# Tuning a nanobody against a RelE/ParE family toxin

A methionine sits on one of the target's helices, a turn from a histidine on one side and a glutamine on the other, near a short strand and its flanking loop. This surface belongs to a RelE/ParE family toxin from an Aequorivita type II toxin-antitoxin system, and the binder is a 125-residue nanobody.

The target sequence, possibly one domain of the protein, is: MDFNLEFSREADIEFNTIDCFFCAIGVGARFHKDFHLQMMRIQSNPFQFQVRYGDIRIVHLKDFKYSIHYNVVNETITVLRILNQHQSY

The starting nanobody is: QVQLQESGGGLVQPGGSLRLSCAASGLIFNVVGYGWFRQAPGKEREFVAMIYPTGGDTDYADSVKGRFTISRDNGKNTVYLQMDSLKPEDTAVYYCAAQRELGRRDGRIRFYISWGQGTQVTVSS

Modelled complex:
Amino acid sequence: MDFNLEFSREADIEFNTIDCFFCAIGVGARFHKDFHLQMMRIQSNPFQFQVRYGDIRIVHLKDFKYSIHYNVVNETITVLRILNQHQSY
Amino acid sequence: QVQLQESGGGLVQPGGSLRLSCAASGLIFNVVGYGWFRQAPGKEREFVAMIYPTGGDTDYADSVKGRFTISRDNGKNTVYLQMDSLKPEDTAVYYCAAQRELGRRDGRIRFYISWGQGTQVTVSS
Repeated sequence: MDFNLEFSREADIEFNTIDCFFCAIGVGARFHKDFHLQMMRIQSNPFQFQVRYGDIRIVHLKDFKYSIHYNVVNETITVLRILNQHQSY
Repeated sequence: QVQLQESGGGLVQPGGSLRLSCAASGLIFNVVGYGWFRQAPGKEREFVAMIYPTGGDTDYADSVKGRFTISRDNGKNTVYLQMDSLKPEDTAVYYCAAQRELGRRDGRIRFYISWGQGTQVTVSS
């Protein structure tokens, strides 16, 4: 069971901004590992996380205060936003 | 496409060890991570371990830390999972996974995940 995963424009911008910040303070590799782990979890079973708003599901990073907001339509997972956990969505 | 073939599963007593192998072939140059996942009967598939091709960094689920070790063959496209101090709770079908990153030229990141067929691990007295 293969799900395609893509980023929205907002999520692309957010990922690059967050990645750049963490690389600048010396923890970029740790952020990448955490992010890719959560991405693999989403792709392994995108329905394991509850719908929170509309059709949006949320996964929290393990070691960083960020969350991945995504939905699933047919066989496509779309990462919609990557938001700091201090923000309400 | 990436093809993944697992091997090394079987029946083992508690406290025993097994080594799983996952041979990767096909278009592997854009793989950003290899992982092992497992699924016990009636349960959802869960993360076990991940290894990153660049740098060889690893990550583990808390339930297997200190007992399982993921590794890659240098220069070969094989990922291993060494499982020590096995418990009945480790009984599951173990799947190899490869996550590929595609499509950055159009400004959108896309990921595909390829799964193996799974190999059964049974830990029983």

Numbering is sequential along each chain, with no antibody scheme applied. Every structure and outcome here is computed, so treat each as a plausible guess that has not been measured. Each step makes one or two substitutions in the running best. At first that is the starting nanobody, which cannot be placed on the target with confidence.

## G107N

Does G107N leave affinity intact? No, predicted affinity drops. The substitution gives a flexible CDR3 glycine a polar side chain, but neither version settles reliably on the target, so there are no contacts to explain the loss. The starting design stays.

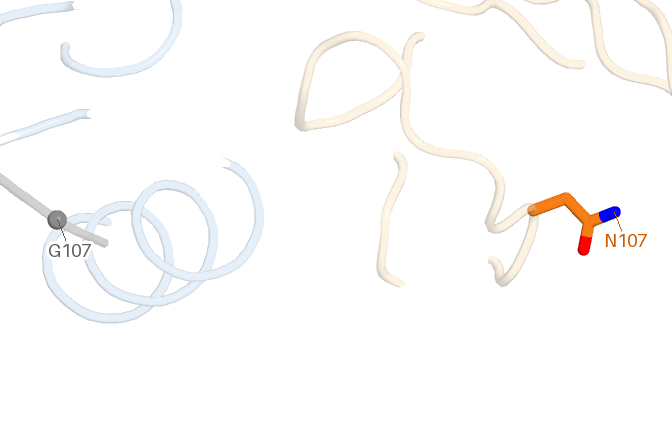
G107N with the old binder laid onto the new pose, the old side chain in gray and the new in orange; target residues, blue in close-ups, are too distant to appear here. Each close-up shows one of several predicted models, with close polar atoms joined by dashes; some don't hold up in repeat predictions, and the text doesn't count them.

## I113M

Gain, loss or no change from I113M? A large predicted gain. The nanobody now takes a definite position, with M113 in CDR3 resting against target M40 and Q43. Methionine is longer and more pliable than branched isoleucine, which plausibly lets it mould to this stretch of helix. The variant becomes the running best.

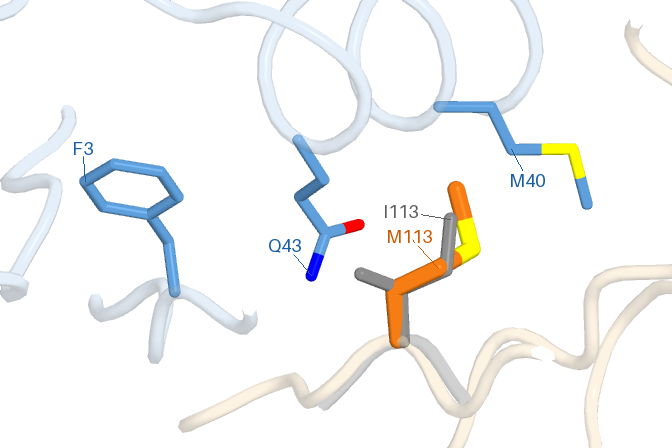
I113M beside target F3, M40 and Q43.

## Y34L+F111M

Is Y34L+F111M better, worse or a tie? Far worse, by the prediction. Position 34 in CDR1 only grazes target M40, before and after. In CDR3, F111 lies against target L5, F7, H36 and M39, spanning strand and helix, and hydrogen-bonds to L5 backbone to backbone. Methionine loses that bond and the H36 contact, although binder I109 picks up target F15. Losing the ring may be the problem, but the two substitutions are not separated here. Neither is kept.

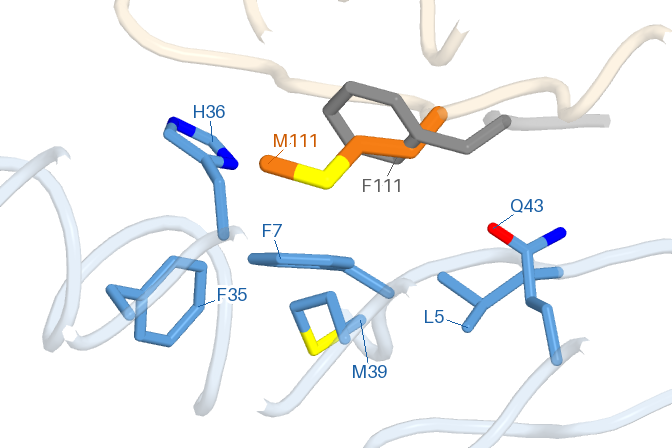
F111M among target L5, F7, F35, H36, M39 and Q43.

## F111L

Is F111L worth making? Probably not, as binding is predicted to fall. Leucine keeps the backbone bond to target L5 and the packing with L5 and M39, but lets go of F7 and H36. Binder Y52 also leaves target H36. A new backbone bond to target Q43 and a contact between binder I109 and target F15 do not compensate. The site seems to prefer a broad ring to a smaller aliphatic group, and F111 stays.

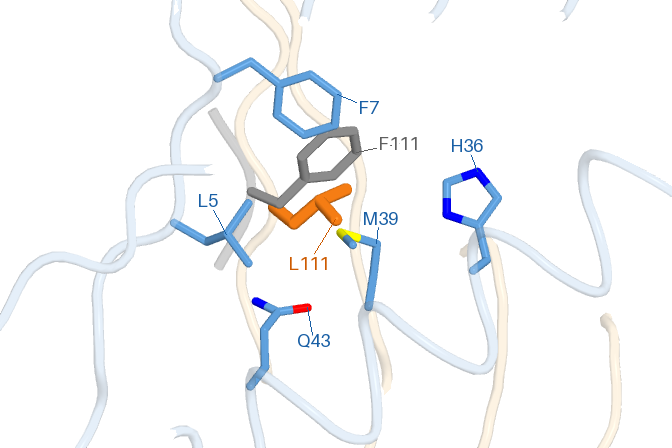
F111L among target L5, F7, H36, M39 and Q43.

## Y34L+G107R

Would you expect Y34L+G107R to destabilise the complex? Yes, the modelled complex is much less stable. Binder Y34 and G107 only brush target M40 and D12, respectively, yet the variant has no dependable placement. The tyrosine may support the binder's loops, or the glycine may permit a turn, but the contacts cannot tell us. The pair is dropped.

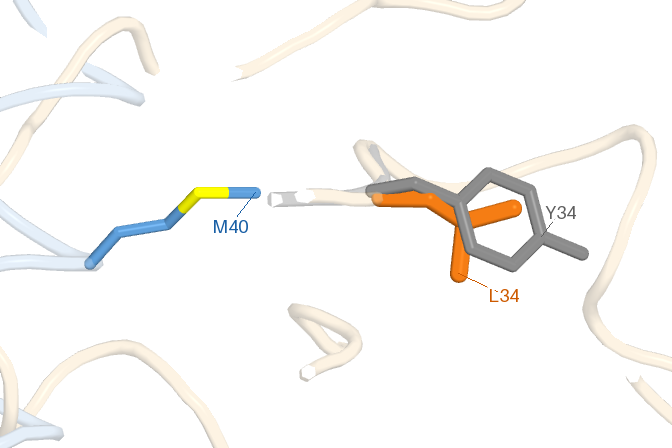
Y34L near target M40, with the variant laid onto the earlier design's pose.

## T58Q+R108M

Does T58Q+R108M make this a weaker binder? Yes, it is predicted to be much weaker. T58 in CDR2 has a backbone hydrogen bond to target K33, while glutamine holds no lasting contact. R108 in CDR3 forms a salt bridge with target E6 and leans on F7. Methionine touches both but has no charge to pair with the glutamate. Either polar loss could matter, and new packing between binder M50 and target H36 does not rescue the variant.

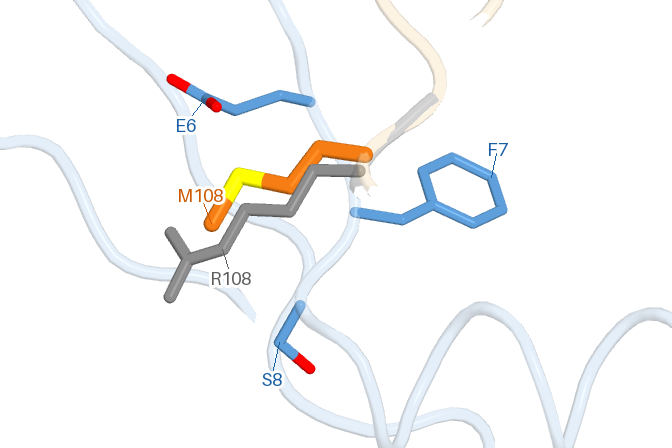
R108M beside target E6, F7 and S8.

## F111Y

Does affinity survive F111Y intact? No, computed affinity falls. Tyrosine retains all the phenylalanine's contacts and adds a backbone bond to target Q43. Next door, however, binder Y112 loses its hydrogen bond and packing with target D2. Accommodating the hydroxyl may shift this part of CDR3. The running best still carries only I113M.

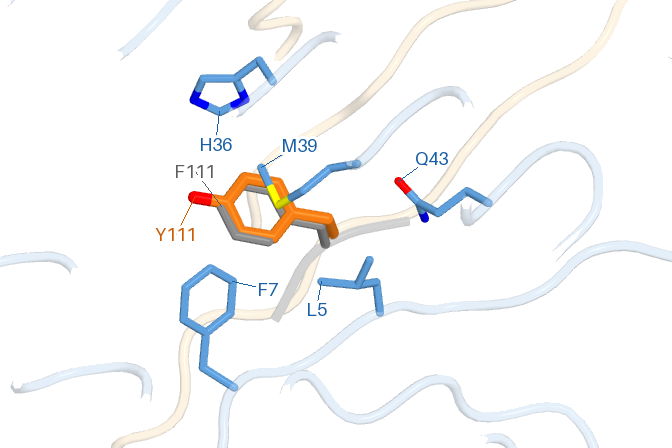
F111Y among target L5, F7, H36, M39 and Q43.

## G33S+G107P

Does G33S+G107P bring a gain, a loss or no change? A large loss is expected. Position 33 in CDR1 still skims target M40, while proline gives up the glycine's faint contact with target D12. Binder I109 and F111 lose their backbone bonds to target F7 and L5, and binder Q99 loses its hydrogen bond to target H36, although F111 gains target F35. Replacing either glycine restricts the backbone, which could pull CDR3 out of line with the target strand. Both glycines stay.

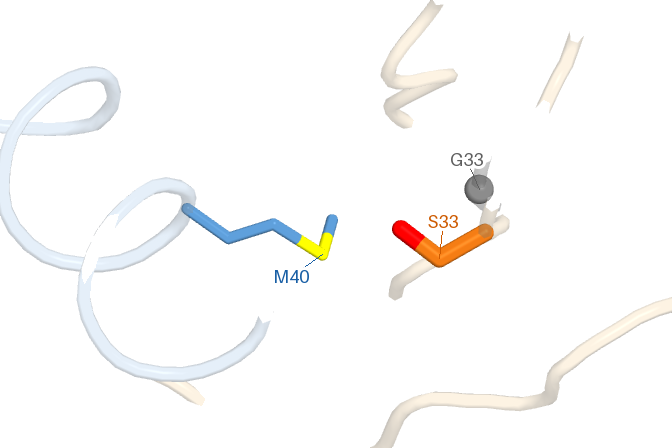
G33S near target M40.

## D57R+T58N

Would you tag D57R+T58N as better, worse or a tie? Much worse, as modelled. In CDR2, D57 lightly touches target K33 and T58 makes a backbone bond to it, whereas the variant cannot be docked with confidence. Putting a positive charge near that lysine could be repulsive, though the change at 58 may equally be responsible. Neither is carried forward.

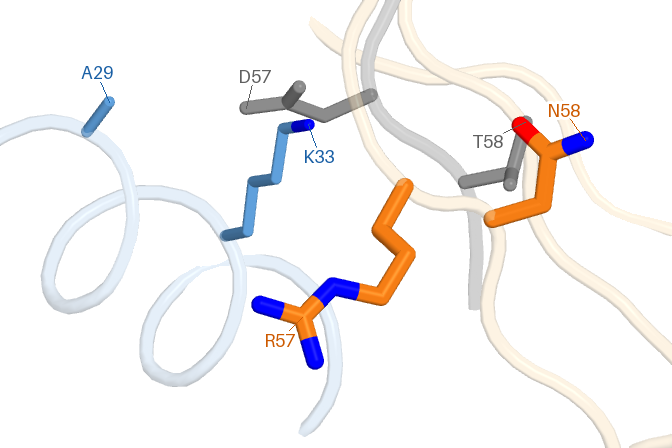
D57R+T58N near target A29 and K33.

## I109V

Is I109V worth taking? Probably not, since predicted binding falls steeply. I109 in CDR3 both pairs with the backbone of target F7 and packs against that residue. Valine, one carbon shorter, keeps only the bond. Binder Y112 also loses its hold on target D2, while F111 gains a backbone bond to target Q43. The side chain apparently needs enough reach to meet F7, and isoleucine stays.

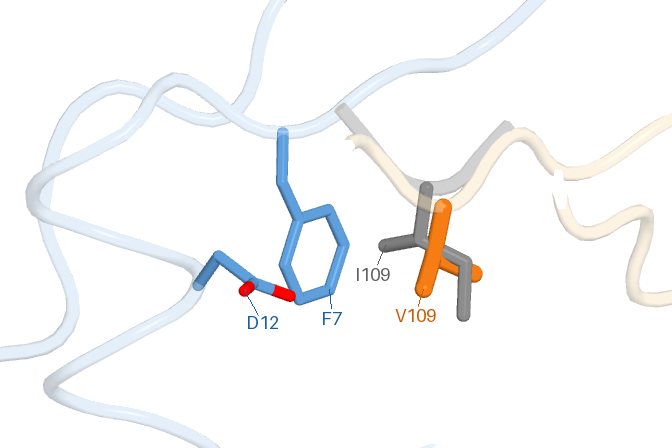
I109V beside target F7 and D12.

## Y112R

Should Y112R destabilise the complex? No, it is predicted to stabilise it greatly. Y112 in CDR3 hydrogen-bonds to target D2 and lies against D2 and N4. Arginine stays against D2 and hydrogen-bonds to N4 instead. Its positive charge may suit the nearby aspartate, although no salt bridge appears. The running best is now Y112R+I113M.

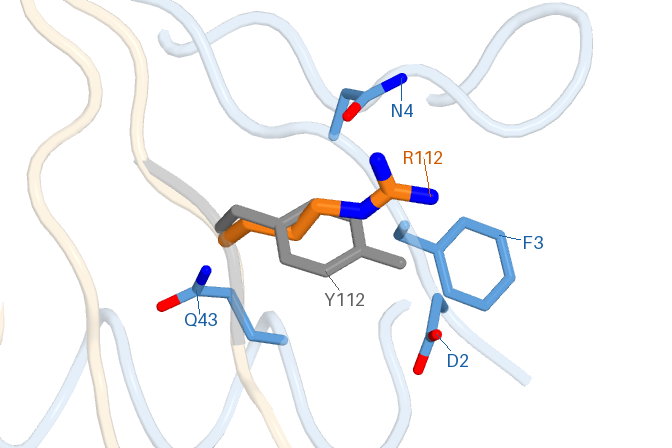
Y112R among target D2, F3, N4 and Q43.

## M113N

Does M113N weaken the binder? Yes, computed binding is far weaker. Asparagine still meets target Q43 but loses M40. New contacts from binder V32 to target H36 and from the F111 backbone to target Q43 do not make up the difference. Together with the isoleucine result, this suggests that position 113 needs a long, flexible, nonpolar side chain. M113 stays.

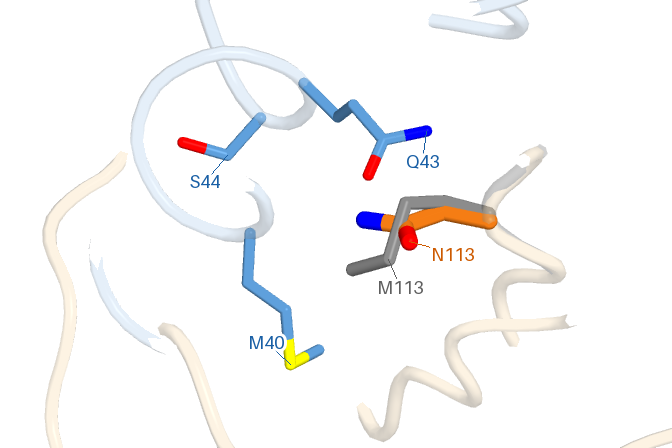
M113N beside target M40, Q43 and S44.

## R104K+F111Y

Does R104K+F111Y leave affinity intact? No, it is expected to drop. R104 in CDR3 forms a salt bridge with target D12, but lysine finds no stable partner despite its like charge. Y111 keeps the phenylalanine's contacts, and binder Y52 gains packing with target H32. The lost bridge is a reasonable suspect, but F111Y has already been costly alone, so the blame is uncertain. The pair is set aside.

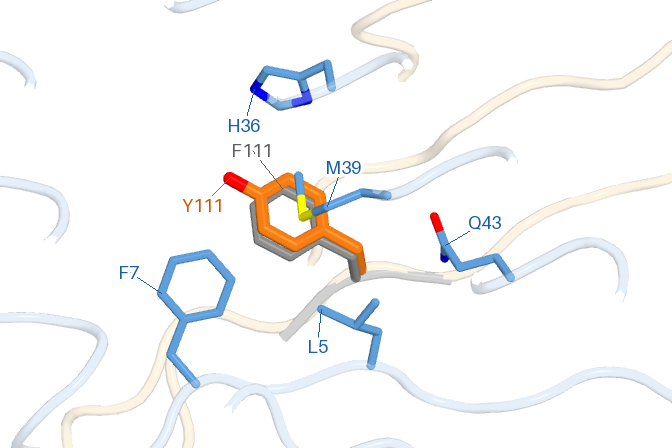
F111Y with target L5, F7, H36, M39 and Q43.

## D57G+R104Y

Gain, loss or no change from D57G+R104Y? A predicted gain. Y104 trades the salt bridge with target D12 for a hydrogen bond and packing against the same residue. Binder D57 grazes target A29 and K33, and glycine grazes only K33. Nearby in CDR2, Y52 and D59 gain packing with target H32 and L37, respectively. Glycine may let that loop settle closer while tyrosine covers more surface, but neither can be credited alone. Both join the running best.

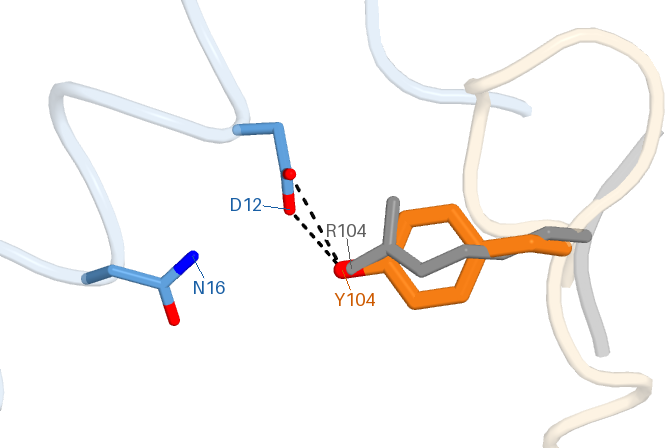
R104Y beside target D12 and N16.

## F111Y

On this running best, is F111Y better, worse or a tie? Roughly a tie in predicted binding. Tyrosine preserves the backbone bond to target L5 and the packing with L5, F7, H36 and M39. Its earlier solo penalty came with lost contacts at binder Y112, which has since been replaced, so its cost may depend on the surrounding sequence. With nothing gained, F111 stays.

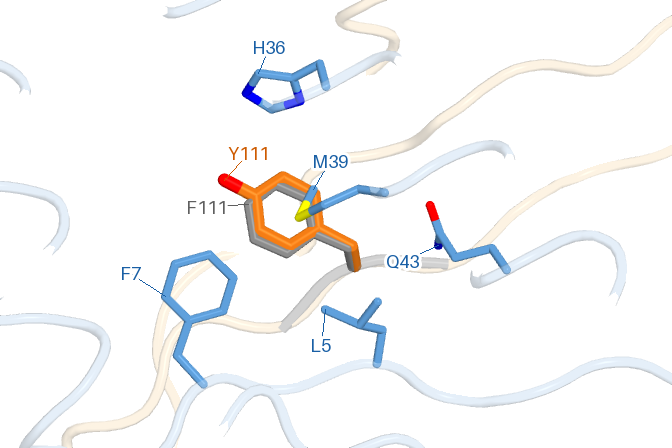
F111Y surrounded by target L5, F7, H36, M39 and Q43.

## I28L+F111Y

Is I28L+F111Y worth making? Not for binding, where little change is expected. Position 28 in CDR1 has no persistent target contact with either side chain, and Y111 again matches the phenylalanine's contacts. Binder Y52 switches its hydrogen bond from target H32 to H36, apparently an even exchange. The running best stands.

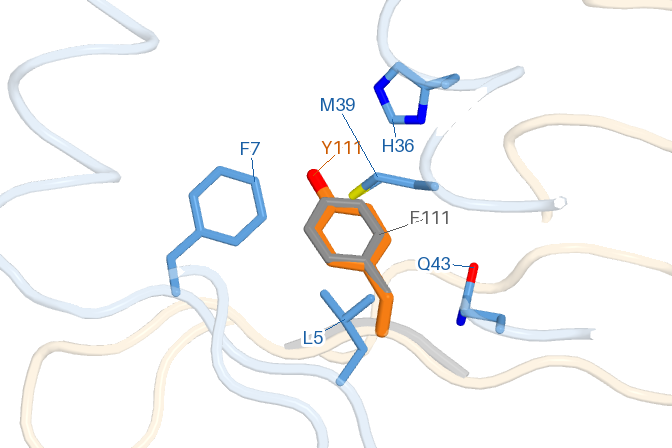
F111Y next to target L5, F7, H36, M39 and Q43.

## I109K

Would you expect I109K to destabilise the complex? No, modelled stability stays about the same. Lysine keeps both the backbone bond and the packing with target F7. Its long hydrocarbon stem can presumably stand in for isoleucine where valine falls short, which suggests that reach matters more here than being wholly nonpolar. I109 is retained.

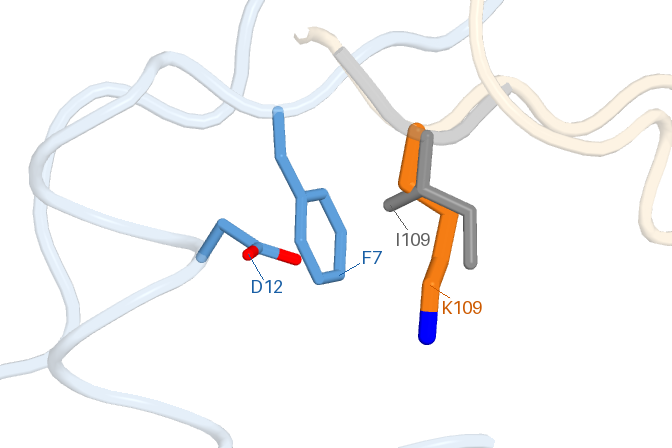
I109K beside target F7 and D12.

## The resulting nanobody

The best design overall is D57G+R104Y+Y112R+I113M. It is predicted to bind far better than the start, with a confidently modelled interface.

Its sequence is: QVQLQESGGGLVQPGGSLRLSCAASGLIFNVVGYGWFRQAPGKEREFVAMIYPTGGGTDYADSVKGRFTISRDNGKNTVYLQMDSLKPEDTAVYYCAAQRELGYRDGRIRFRMSWGQGTQVTVSS

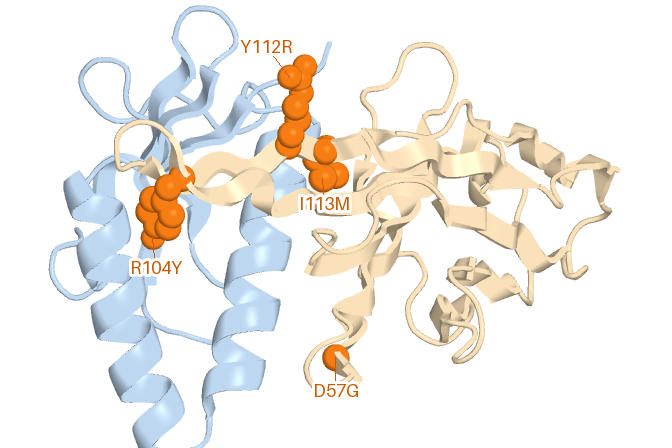
The whole final complex, with the target pale blue, the binder pale orange and the side chains that differ from the start as orange spheres.

## What this target wants from a binder

The predictions favor a CDR3 that runs along the target strand, with binder 109 and 111 bonded to the backbones of target F7 and L5. Position 109 does best with a side chain long enough to meet F7, such as isoleucine or lysine. Position 111 does best with an aromatic ring spanning target L5, F7, H36 and M39, and phenylalanine is more dependable than tyrosine. Arginine is favored at binder 112, near target D2 and N4, and methionine at 113, against target M40 and Q43.

Around that core, binder F37, M50 and Q99 also cover target M40, binder Y52 meets the two target histidines H32 and H36, and binder R108 and D59 form salt bridges with target E6 and K62. Tyrosine at binder 104, facing target D12, is favored together with glycine at 57.

The predictions argue against shortening binder 109, removing the ring at 111, or putting isoleucine or asparagine at 113. They also suggest caution in replacing G107. Changes to binder G33, Y34, T58 and R108, and lysine at 104, fare poorly too, though these appear only in pairs and their individual effects remain uncertain.